# Redesigning a nanobody against the dehydratase GME11372

The starting design is a 125-residue nanobody, and the modelling cannot place it on its target with any confidence. That target is the dehydratase GME11372 from Pestalotiopsis microspora. All structures and binding effects here come from computation rather than experiment.

Target sequence: MSSQPAADDVIGCLAAVYDWAESFDTKDWDRLRTVLAPTMRIDYTQVMGKIWESMPADDFIPLASDPKFLGNPLLKTQHFIGASKWEKTSDDEITGRHQVRVAHQRYADSGMKEVAKKGHAHGGATTWFKRVDGVWKFAGLCPDIRWSEYNYDEMFGEN

Starting design: EVQLVESGGGVVQPGRSLRLSCAASGFTFDQYLMHWVRQAPGKGLEWIGNINVLGSTYYNPSLKSLVTISRDDSTNTLYLQMNSLRAEDTAIYYCARGPGPSGRYRGNLGGLDYWGKGTLVTVSS

Predicted starting complex, target first:
């Protein structure tokens, strides 16, 4: 039965999603590893056209940090997580629903001065959290991109 | 039923190039990490490299300059391009499926869940 989570549960999930977003935006893959549950549900239908119902975190990190994705050193991002709602779906599972904006900017070269492309996604996301050894860990996401602007469709892939 | 079928093997002269193919069926090919592995006569299995769902490749450092792995998700086909072949490249070449989408394979061949039957490449003058 689902219920409203306790405040401390929400604080834990907020910390996890913050570290998740900050890890991508600063390309801190060691931090990302610390926040992830051992297995994750990754619904990247709108991002890659792919769904993984039970992806090990050890497979997610190399996918996320790939140079053709968020690990592109010429790509800067801002994953802005706004207002959120939370639902406790079991003693050890929480679902989050969020307003989200992600800014993307690709630079022309490693000098990081001249912008080559930009593209931004706007909408929401569903996130999943699991309690692992008493700590809430990030256990997956499903972006809900409602609209995008500029060259969003060209932000990933080869430079 | 998952199937992986290698082709393109045969006898080739030293110094020549050869492209092997692996036709995949029975699974969603574009969601899997795919590998090439070889076994020379009387030797153990040698991991050649892999290619992840984004097309990023990782290679055995000793073979990196000699091979190129690619994939065509529209035809469910994995490729191995080998250049400047030497007699020591004589081997049975296998394609294999990894358990996840990642390119970070740490040399544990036991994690490869489905294998083809292999195709023999003989480098001989």

Residues are numbered sequentially along each chain, not by an antibody convention, and the binder's variable loops are called CDR1, CDR2 and CDR3. Each mutant is built from, and compared with, the best design so far: the reference.

1. The first mutant changes aspartate 30 to tyrosine in CDR1 and proline 99 to lysine in CDR3. Neither old residue has contacts that can be assigned. Swapped into the starting design, the pair greatly boosts predicted binding, and this mutant becomes the reference. Tyr30 lies against target Lys50 and Trp52 and hydrogen-bonds to the backbone of target Ile51, while Lys99 finds no lasting partner. The contacts point to the tyrosine, but the two changes are not tested apart.

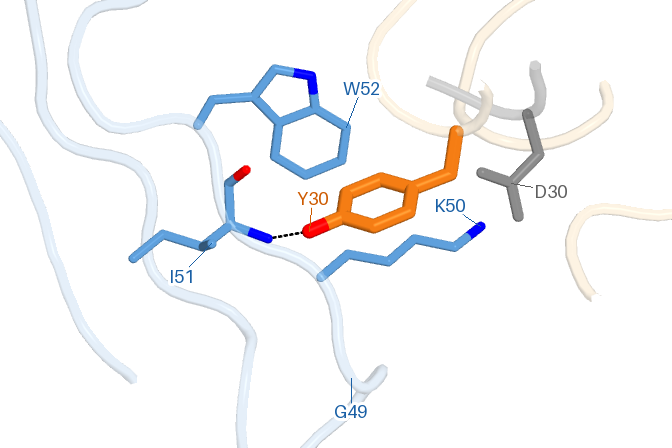
Aspartate 30 to tyrosine, with the old side chain gray, the new one orange, and target Gly49, Lys50, Ile51 and Trp52 blue. Each close-up shows one of several predicted models, with close polar atoms joined by dashes; a bond that most other predictions lack is treated as absent in the text.

2. Next is leucine 33 to alanine, at a CDR1 position with no consistent target contact. With this change, modelled binding appears enhanced, and Ala33 joins the reference. The alanine has no steady contact either, but binder Ser102 gains a backbone hydrogen bond to target Asp59 and packing against target Pro62. A smaller side chain may give CDR3 room to settle.

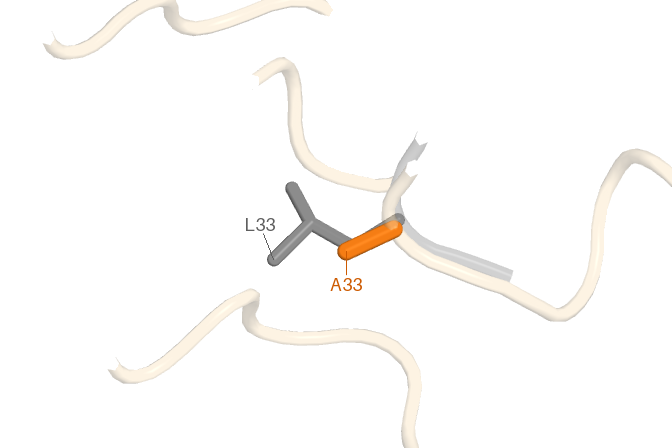
Leucine 33 to alanine, with no target residue near enough to draw.

3. The binder is altered by tyrosine 30 to glycine and glutamine 31 to tyrosine. Both old residues touch target Trp52 and bond to the backbone of target Ile51. The predicted grip is greatly loosened, so the reference stands. Tyr31 keeps the glutamine's contacts, but Gly30 only grazes target Lys50, which also loses its salt bridge to Asp73 in the binder's framework. Losing the ring at position 30 is a plausible cause, though either change could contribute.

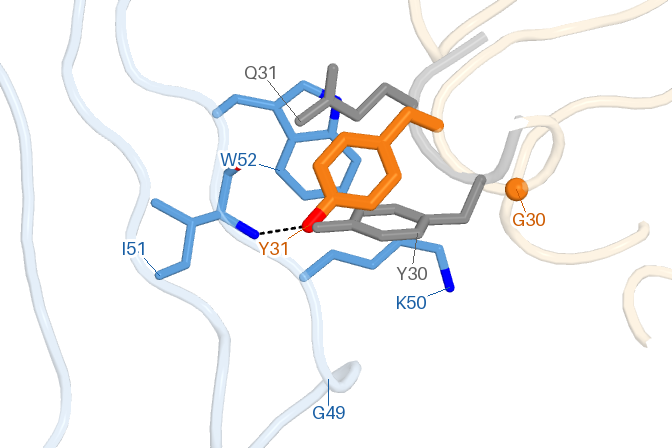
Tyrosine 30 to glycine and glutamine 31 to tyrosine, beside target Lys50, Ile51 and Trp52.

4. Tyrosine 30 to glycine is now paired with serine 102 to leucine. The tyrosine sits on target Lys50 and Trp52, while the serine bonds to target Asp59 and nestles against target Pro62 and Leu63. Together the changes severely impair computed binding and are dropped. No reliable pose remains, perhaps because two loops are disturbed at once.

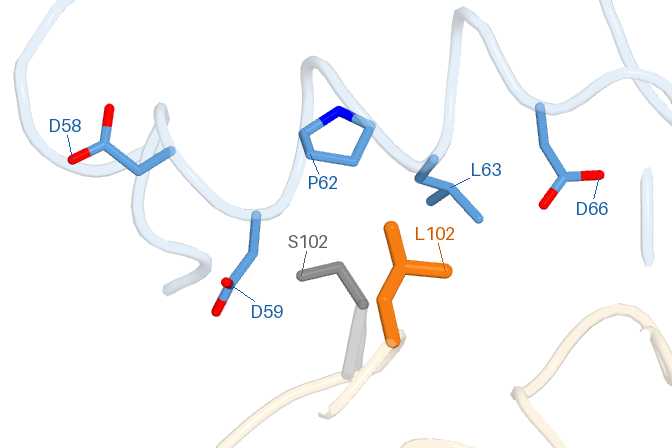
Serine 102 to leucine, near target Asp59, Pro62 and Leu63.

5. Tyrosine 32 to histidine replaces a CDR1 residue that has no regular partner on the target. In its presence, predicted binding appears unaffected, and the reference keeps Tyr32. The histidine also makes no lasting contact, which suggests this side chain adds little to the interface.

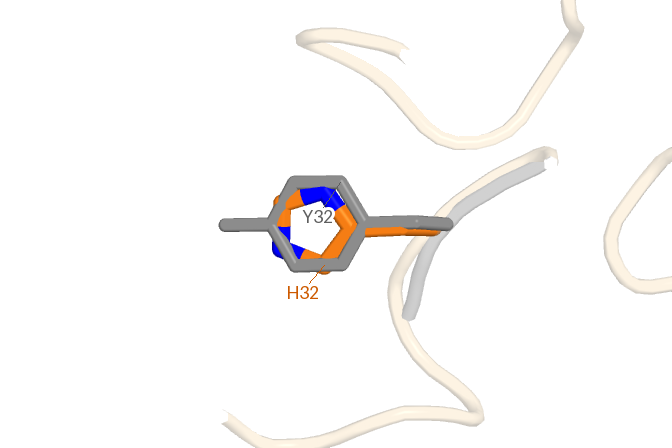
Tyrosine 32 to histidine, with no target residue close enough to show.

6. This mutant changes glutamine 31 to phenylalanine. The glutamine's side chain bonds to the backbone of target Ile51, and its own backbone bonds to target Trp52. The modelled hold becomes much looser, and Gln31 stays. Phe31 touches both target residues but makes neither bond, and binder Pro101 slips off target Trp52. Nonpolar packing seems a poor substitute for those hydrogen bonds.

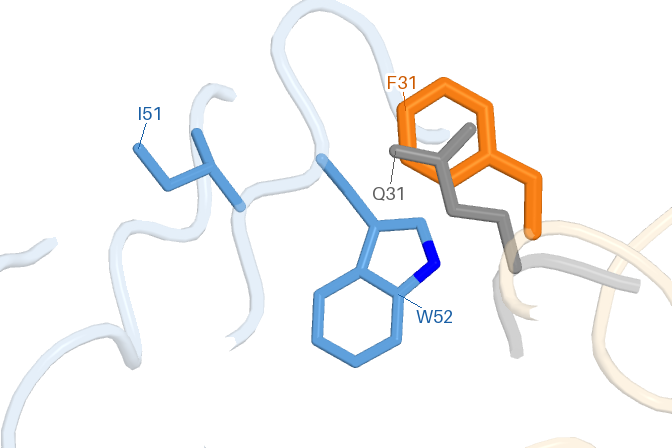
Glutamine 31 to phenylalanine, beside target Ile51 and Trp52.

7. In CDR2, leucine 54 to valine shortens a side chain resting on target Leu63 and Asp66. Swapped into the reference, it impairs predicted binding and is not kept. Val54 touches target Phe69 instead, and binder Asn52 and Gly55 lose their hydrogen bonds to target Asp66 and Lys68, respectively. Valine may lack the reach to hold the loop in place.

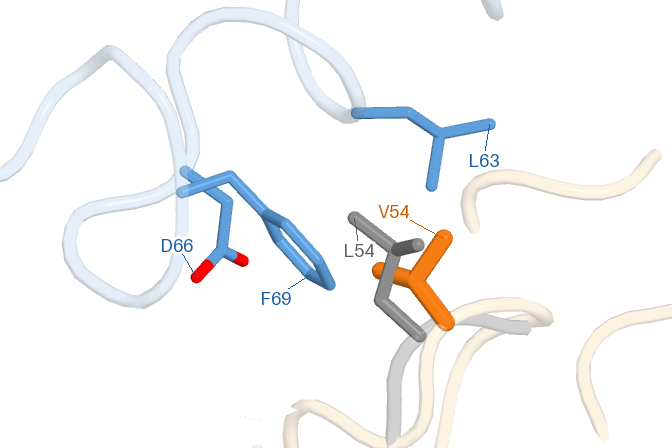
Leucine 54 to valine, with target Leu63, Asp66 and Phe69.

8. Next door, valine 53 to leucine alters a residue tucked against target Trp52 and Leu63. With leucine present, computed binding appears sharply diminished, so Val53 remains. Leu53 has the same partners, but binder Gln31 and Ser102 lose their backbone hydrogen bonds to the target, and binder Pro101 leaves target Trp52. Leucine branches farther from the backbone than valine and may push the neighboring loops out of position.

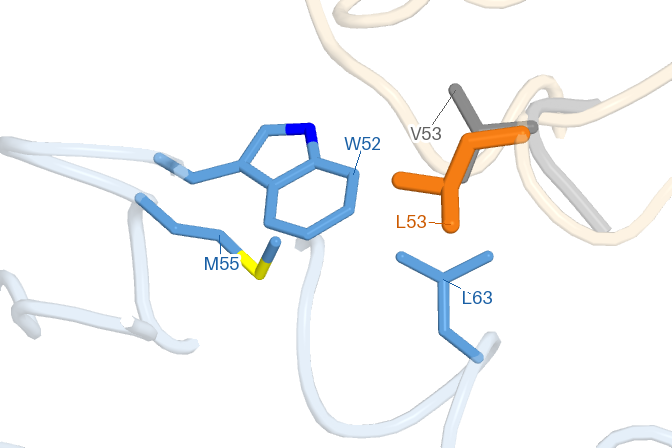
Valine 53 to leucine, with target Trp52, Met55 and Leu63.

9. The binder is altered by leucine 54 to tryptophan, again at the contact with target Leu63 and Asp66. Its predicted grip stays about as it was, and the reference retains Leu54. Trp54 spreads across target Tyr44, Met48, Trp52, Phe60, Leu63, Ala64 and Phe69. However, binder Gln31 lets go of target Trp52, and binder Asn52 loses its bond to target Asp66. The added hydrophobic packing and these losses may cancel.

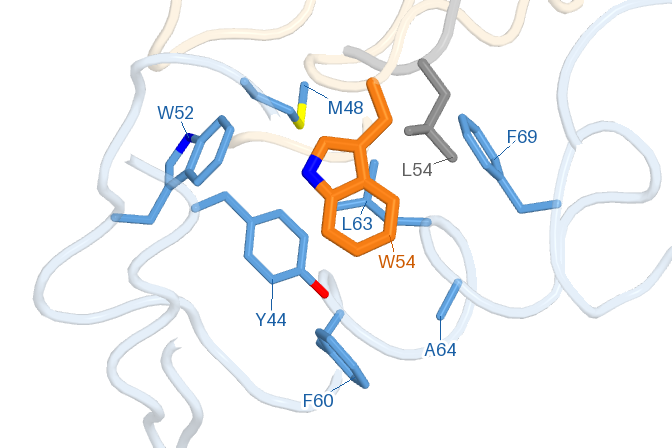
Leucine 54 to tryptophan, among target Tyr44, Met48, Trp52, Phe60, Leu63 and Phe69.

10. Here tyrosine 30 to glycine comes with arginine 104 to glutamate. The tyrosine covers target Lys50 and Trp52, and the CDR3 arginine touches target Pro62 and forms a salt bridge with target Asp58. The pair impairs modelled binding and is set aside. Gly30 makes only a backbone bond to target Lys50, and Glu104 keeps only the proline contact. Both the missing ring and a negative charge near target Asp58 could be costly.

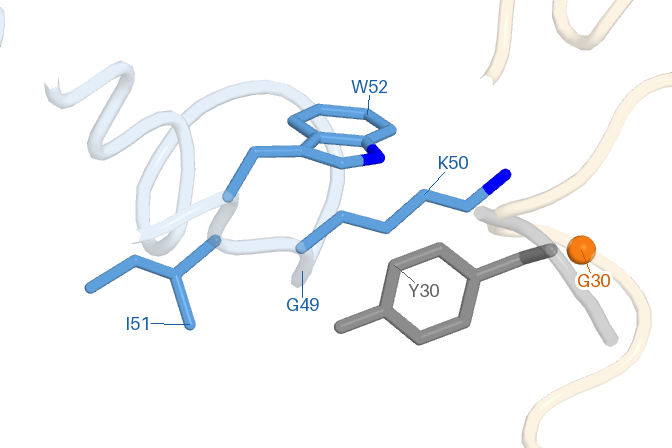
Tyrosine 30 to glycine, beside target Lys50, Ile51 and Trp52.

11. Valine 53 to phenylalanine and leucine 54 to asparagine replace the pair lying on target Trp52, Leu63 and Asp66. In their presence, predicted binding appears greatly diminished, and neither is kept. The binder can no longer be placed with confidence. Crowding at position 53, polarity at position 54, or both may be responsible.

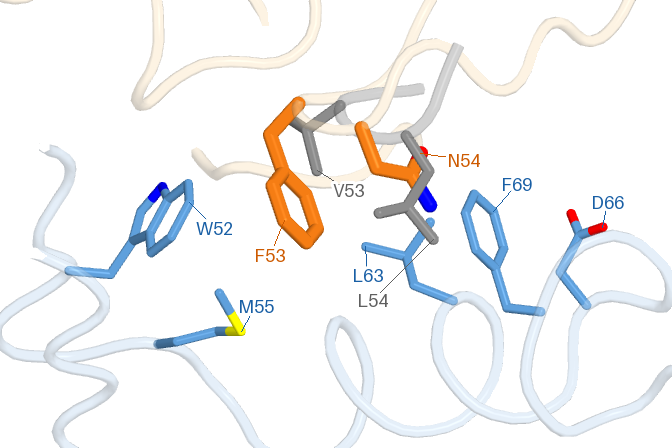
Valine 53 to phenylalanine and leucine 54 to asparagine, near target Trp52, Leu63, Asp66 and Phe69.

12. The next change is tyrosine 105 to asparagine, at a CDR3 position without a stable target contact. The computed grip tightens, and this mutant becomes the reference. Asn105 has no steady partner either, so the contacts do not explain the gain.

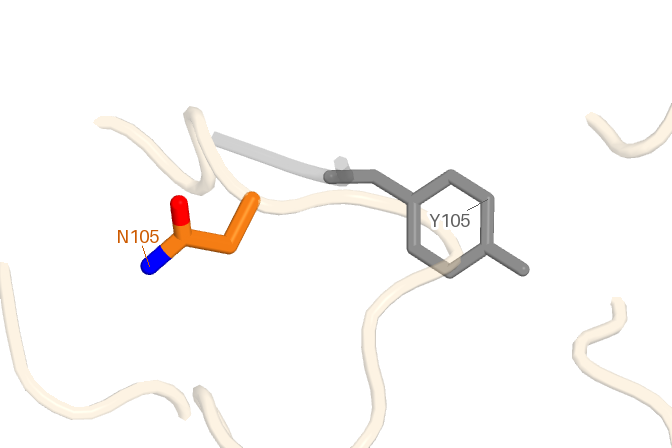
Tyrosine 105 to asparagine, with no target residue within drawing range.

13. Serine 102 to tryptophan enlarges a residue that bonds to target Asp59 through both backbone and side chain. Placed in the reference, it badly impairs predicted binding and is discarded. Trp102 still touches target Asp59, Pro62 and Leu63 and makes a side-chain bond to the aspartate. The backbone bond is gone, however, as is the bond from binder Ser56 to target Asp66. The bulky ring probably keeps CDR3 from sitting close to this target helix.

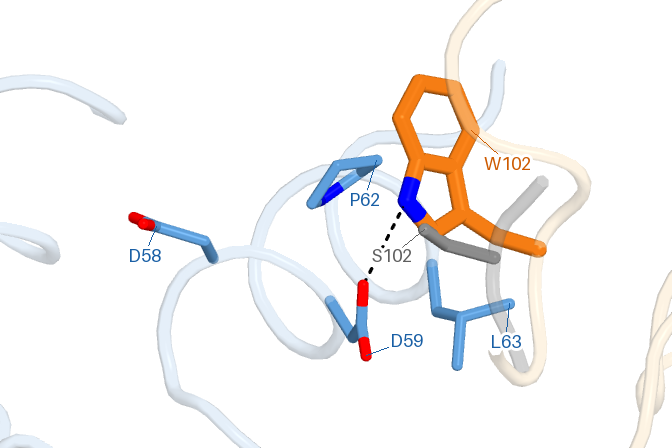
Serine 102 to tryptophan, with target Asp58, Asp59, Pro62 and Leu63.

14. Valine 53 to isoleucine adds a carbon at the contact with target Trp52 and Leu63. With isoleucine present, modelled binding appears unaffected, and the reference keeps Val53. Ile53 meets the same partners. Like valine, and unlike leucine, it branches at the first side-chain carbon, the beta carbon, so shape seems to matter more than the added volume.

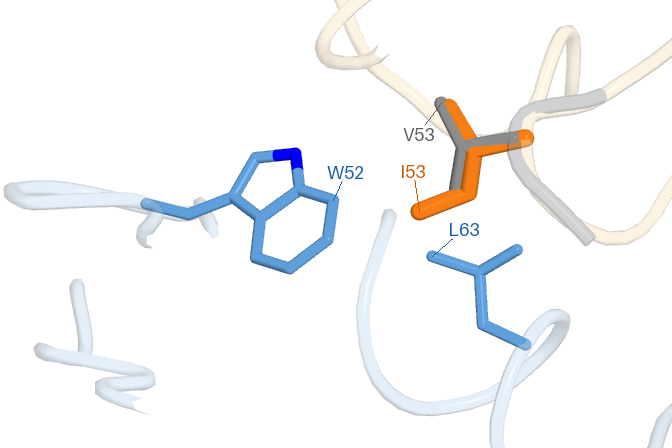
Valine 53 to isoleucine, beside target Trp52 and Leu63.

15. The binder is altered by tyrosine 58 to phenylalanine in CDR2 and serine 102 to leucine. The old residues hydrogen-bond to target Asp66 and Asp59, respectively. The predicted grip is much weakened, and the reference stands. Phe58 has no lasting contact, while Leu102 keeps the serine's packing without its bonds. Each change removes a hydroxyl that suits an aspartate, so either could account for the loss.

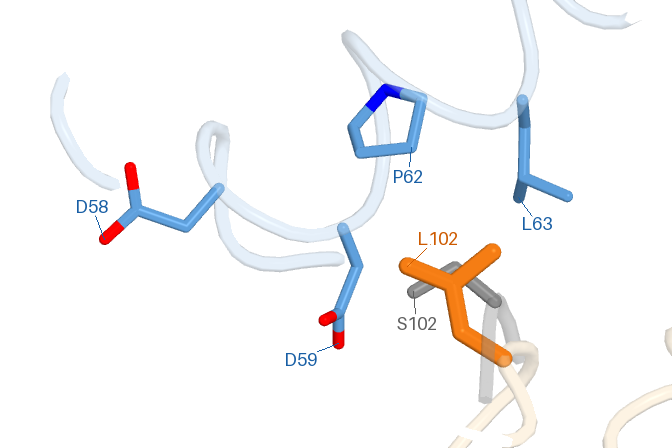
Serine 102 to leucine, alongside target Asp58, Asp59, Pro62 and Leu63.

16. Glutamine 31 to leucine puts a nonpolar residue where the binder bonds to target Ile51 and Trp52. The swap strongly impairs computed binding and is not carried forward. Leu31 holds on to target Trp52 but loses the bond to target Ile51, and binder Tyr30 loses its contacts with both. As the phenylalanine mutant also suggests, the glutamine's amide probably helps align CDR1.

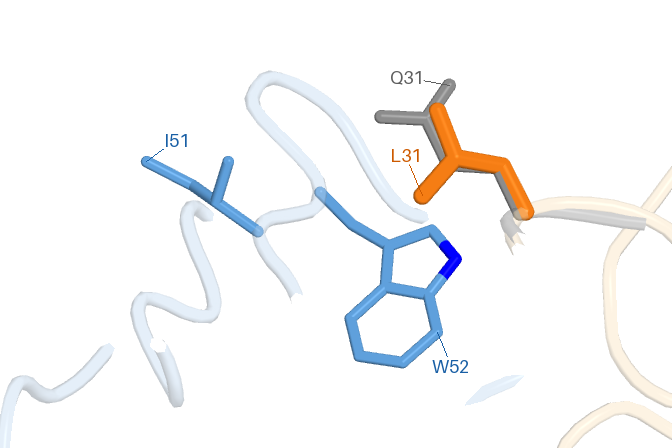
Glutamine 31 to leucine, beside target Ile51 and Trp52.

17. Glycine 103 to arginine adds a long, positive side chain where CDR3 just brushes target Asp59. In its presence, predicted binding appears diminished, and Gly103 stays. Despite the acidic surface nearby, Arg103 finds no steady partner, and binder Ser102 loses its backbone bond to target Asp59. The loop may depend on glycine's flexibility or small size.

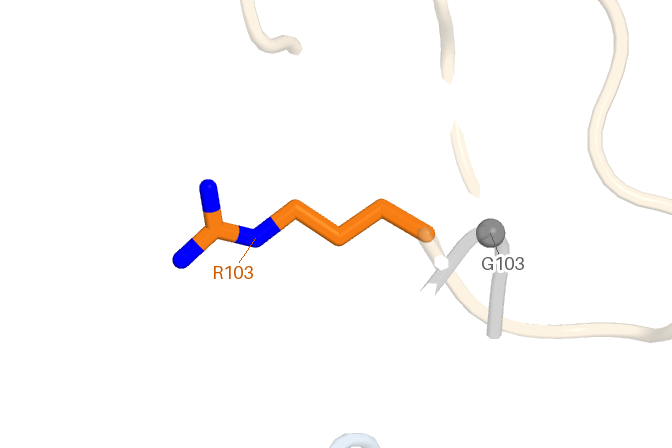
Glycine 103 to arginine, with no target residue near enough to appear.

18. This mutant changes leucine 54 to histidine, where the binder leans on target Leu63 and Asp66. The modelled grip is drastically loosened, and Leu54 stays. No dependable pose emerges. Taken with the valine and tryptophan results, this suggests the position needs both reach and a largely hydrophobic surface.

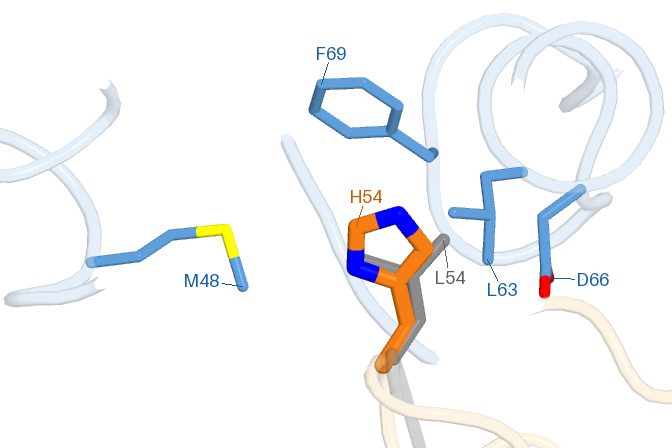
Leucine 54 to histidine, near target Met48, Leu63, Asp66 and Phe69.

The best design overall is mutant 12, which carries aspartate 30 to tyrosine, leucine 33 to alanine, proline 99 to lysine and tyrosine 105 to asparagine. It is predicted to bind far better than the starting design, and its interface is modelled with confidence.

Final design: EVQLVESGGGVVQPGRSLRLSCAASGFTFYQYAMHWVRQAPGKGLEWIGNINVLGSTYYNPSLKSLVTISRDDSTNTLYLQMNSLRAEDTAIYYCARGKGPSGRNRGNLGGLDYWGKGTLVTVSS

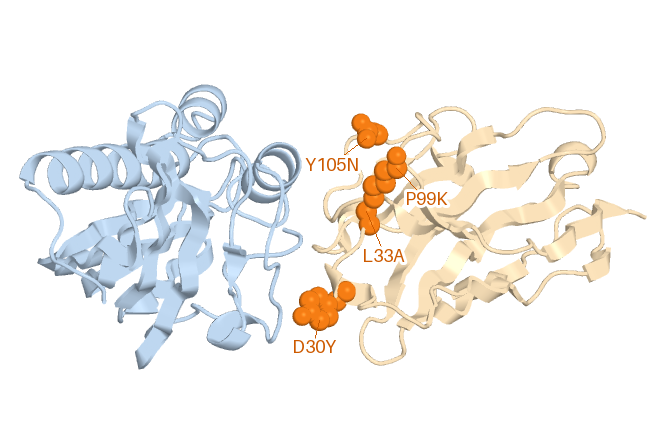
The final complex, with the target pale blue, the binder pale orange, and side chains that differ from the start as orange spheres.

The predictions favor a binder that engages three neighboring patches. On the target loop from Lys50 to Trp52, they favor a tyrosine at binder position 30 and a glutamine at 31, which combine packing with hydrogen bonds to the target's backbone. Binder Asp73 adds a salt bridge to target Lys50.

Around target Leu63 and Asp66, they favor a beta-branched valine or isoleucine at binder position 53 and a sizable hydrophobic residue, leucine or tryptophan, at 54. Polar residues complete this patch: binder Asn52, Ser56 and Tyr58 bond to target Asp66, and the backbone of binder Gly55 bonds to target Lys68.

Along the helical surface bearing target Asp58 and Asp59, they favor a compact CDR3, with binder Pro101 for packing, a small hydrogen-bonding serine at 102 and glycine at 103. Binder Arg104 supplies a positive charge, paired with target Asp59 in the final model. Away from direct contact, the smaller alanine at binder position 33 and asparagine at 105 also help.

In the binder, the predictions argue against nonpolar residues at 31, leucine at 53, short or polar residues at 54, and bulk at 102 or 103. Glycine at 30, phenylalanine at 53 or 58, and glutamate at 104 are also suspect, though each appears only alongside another change. Added packing brings no predicted gain in these mutants when it costs the surrounding hydrogen bonds.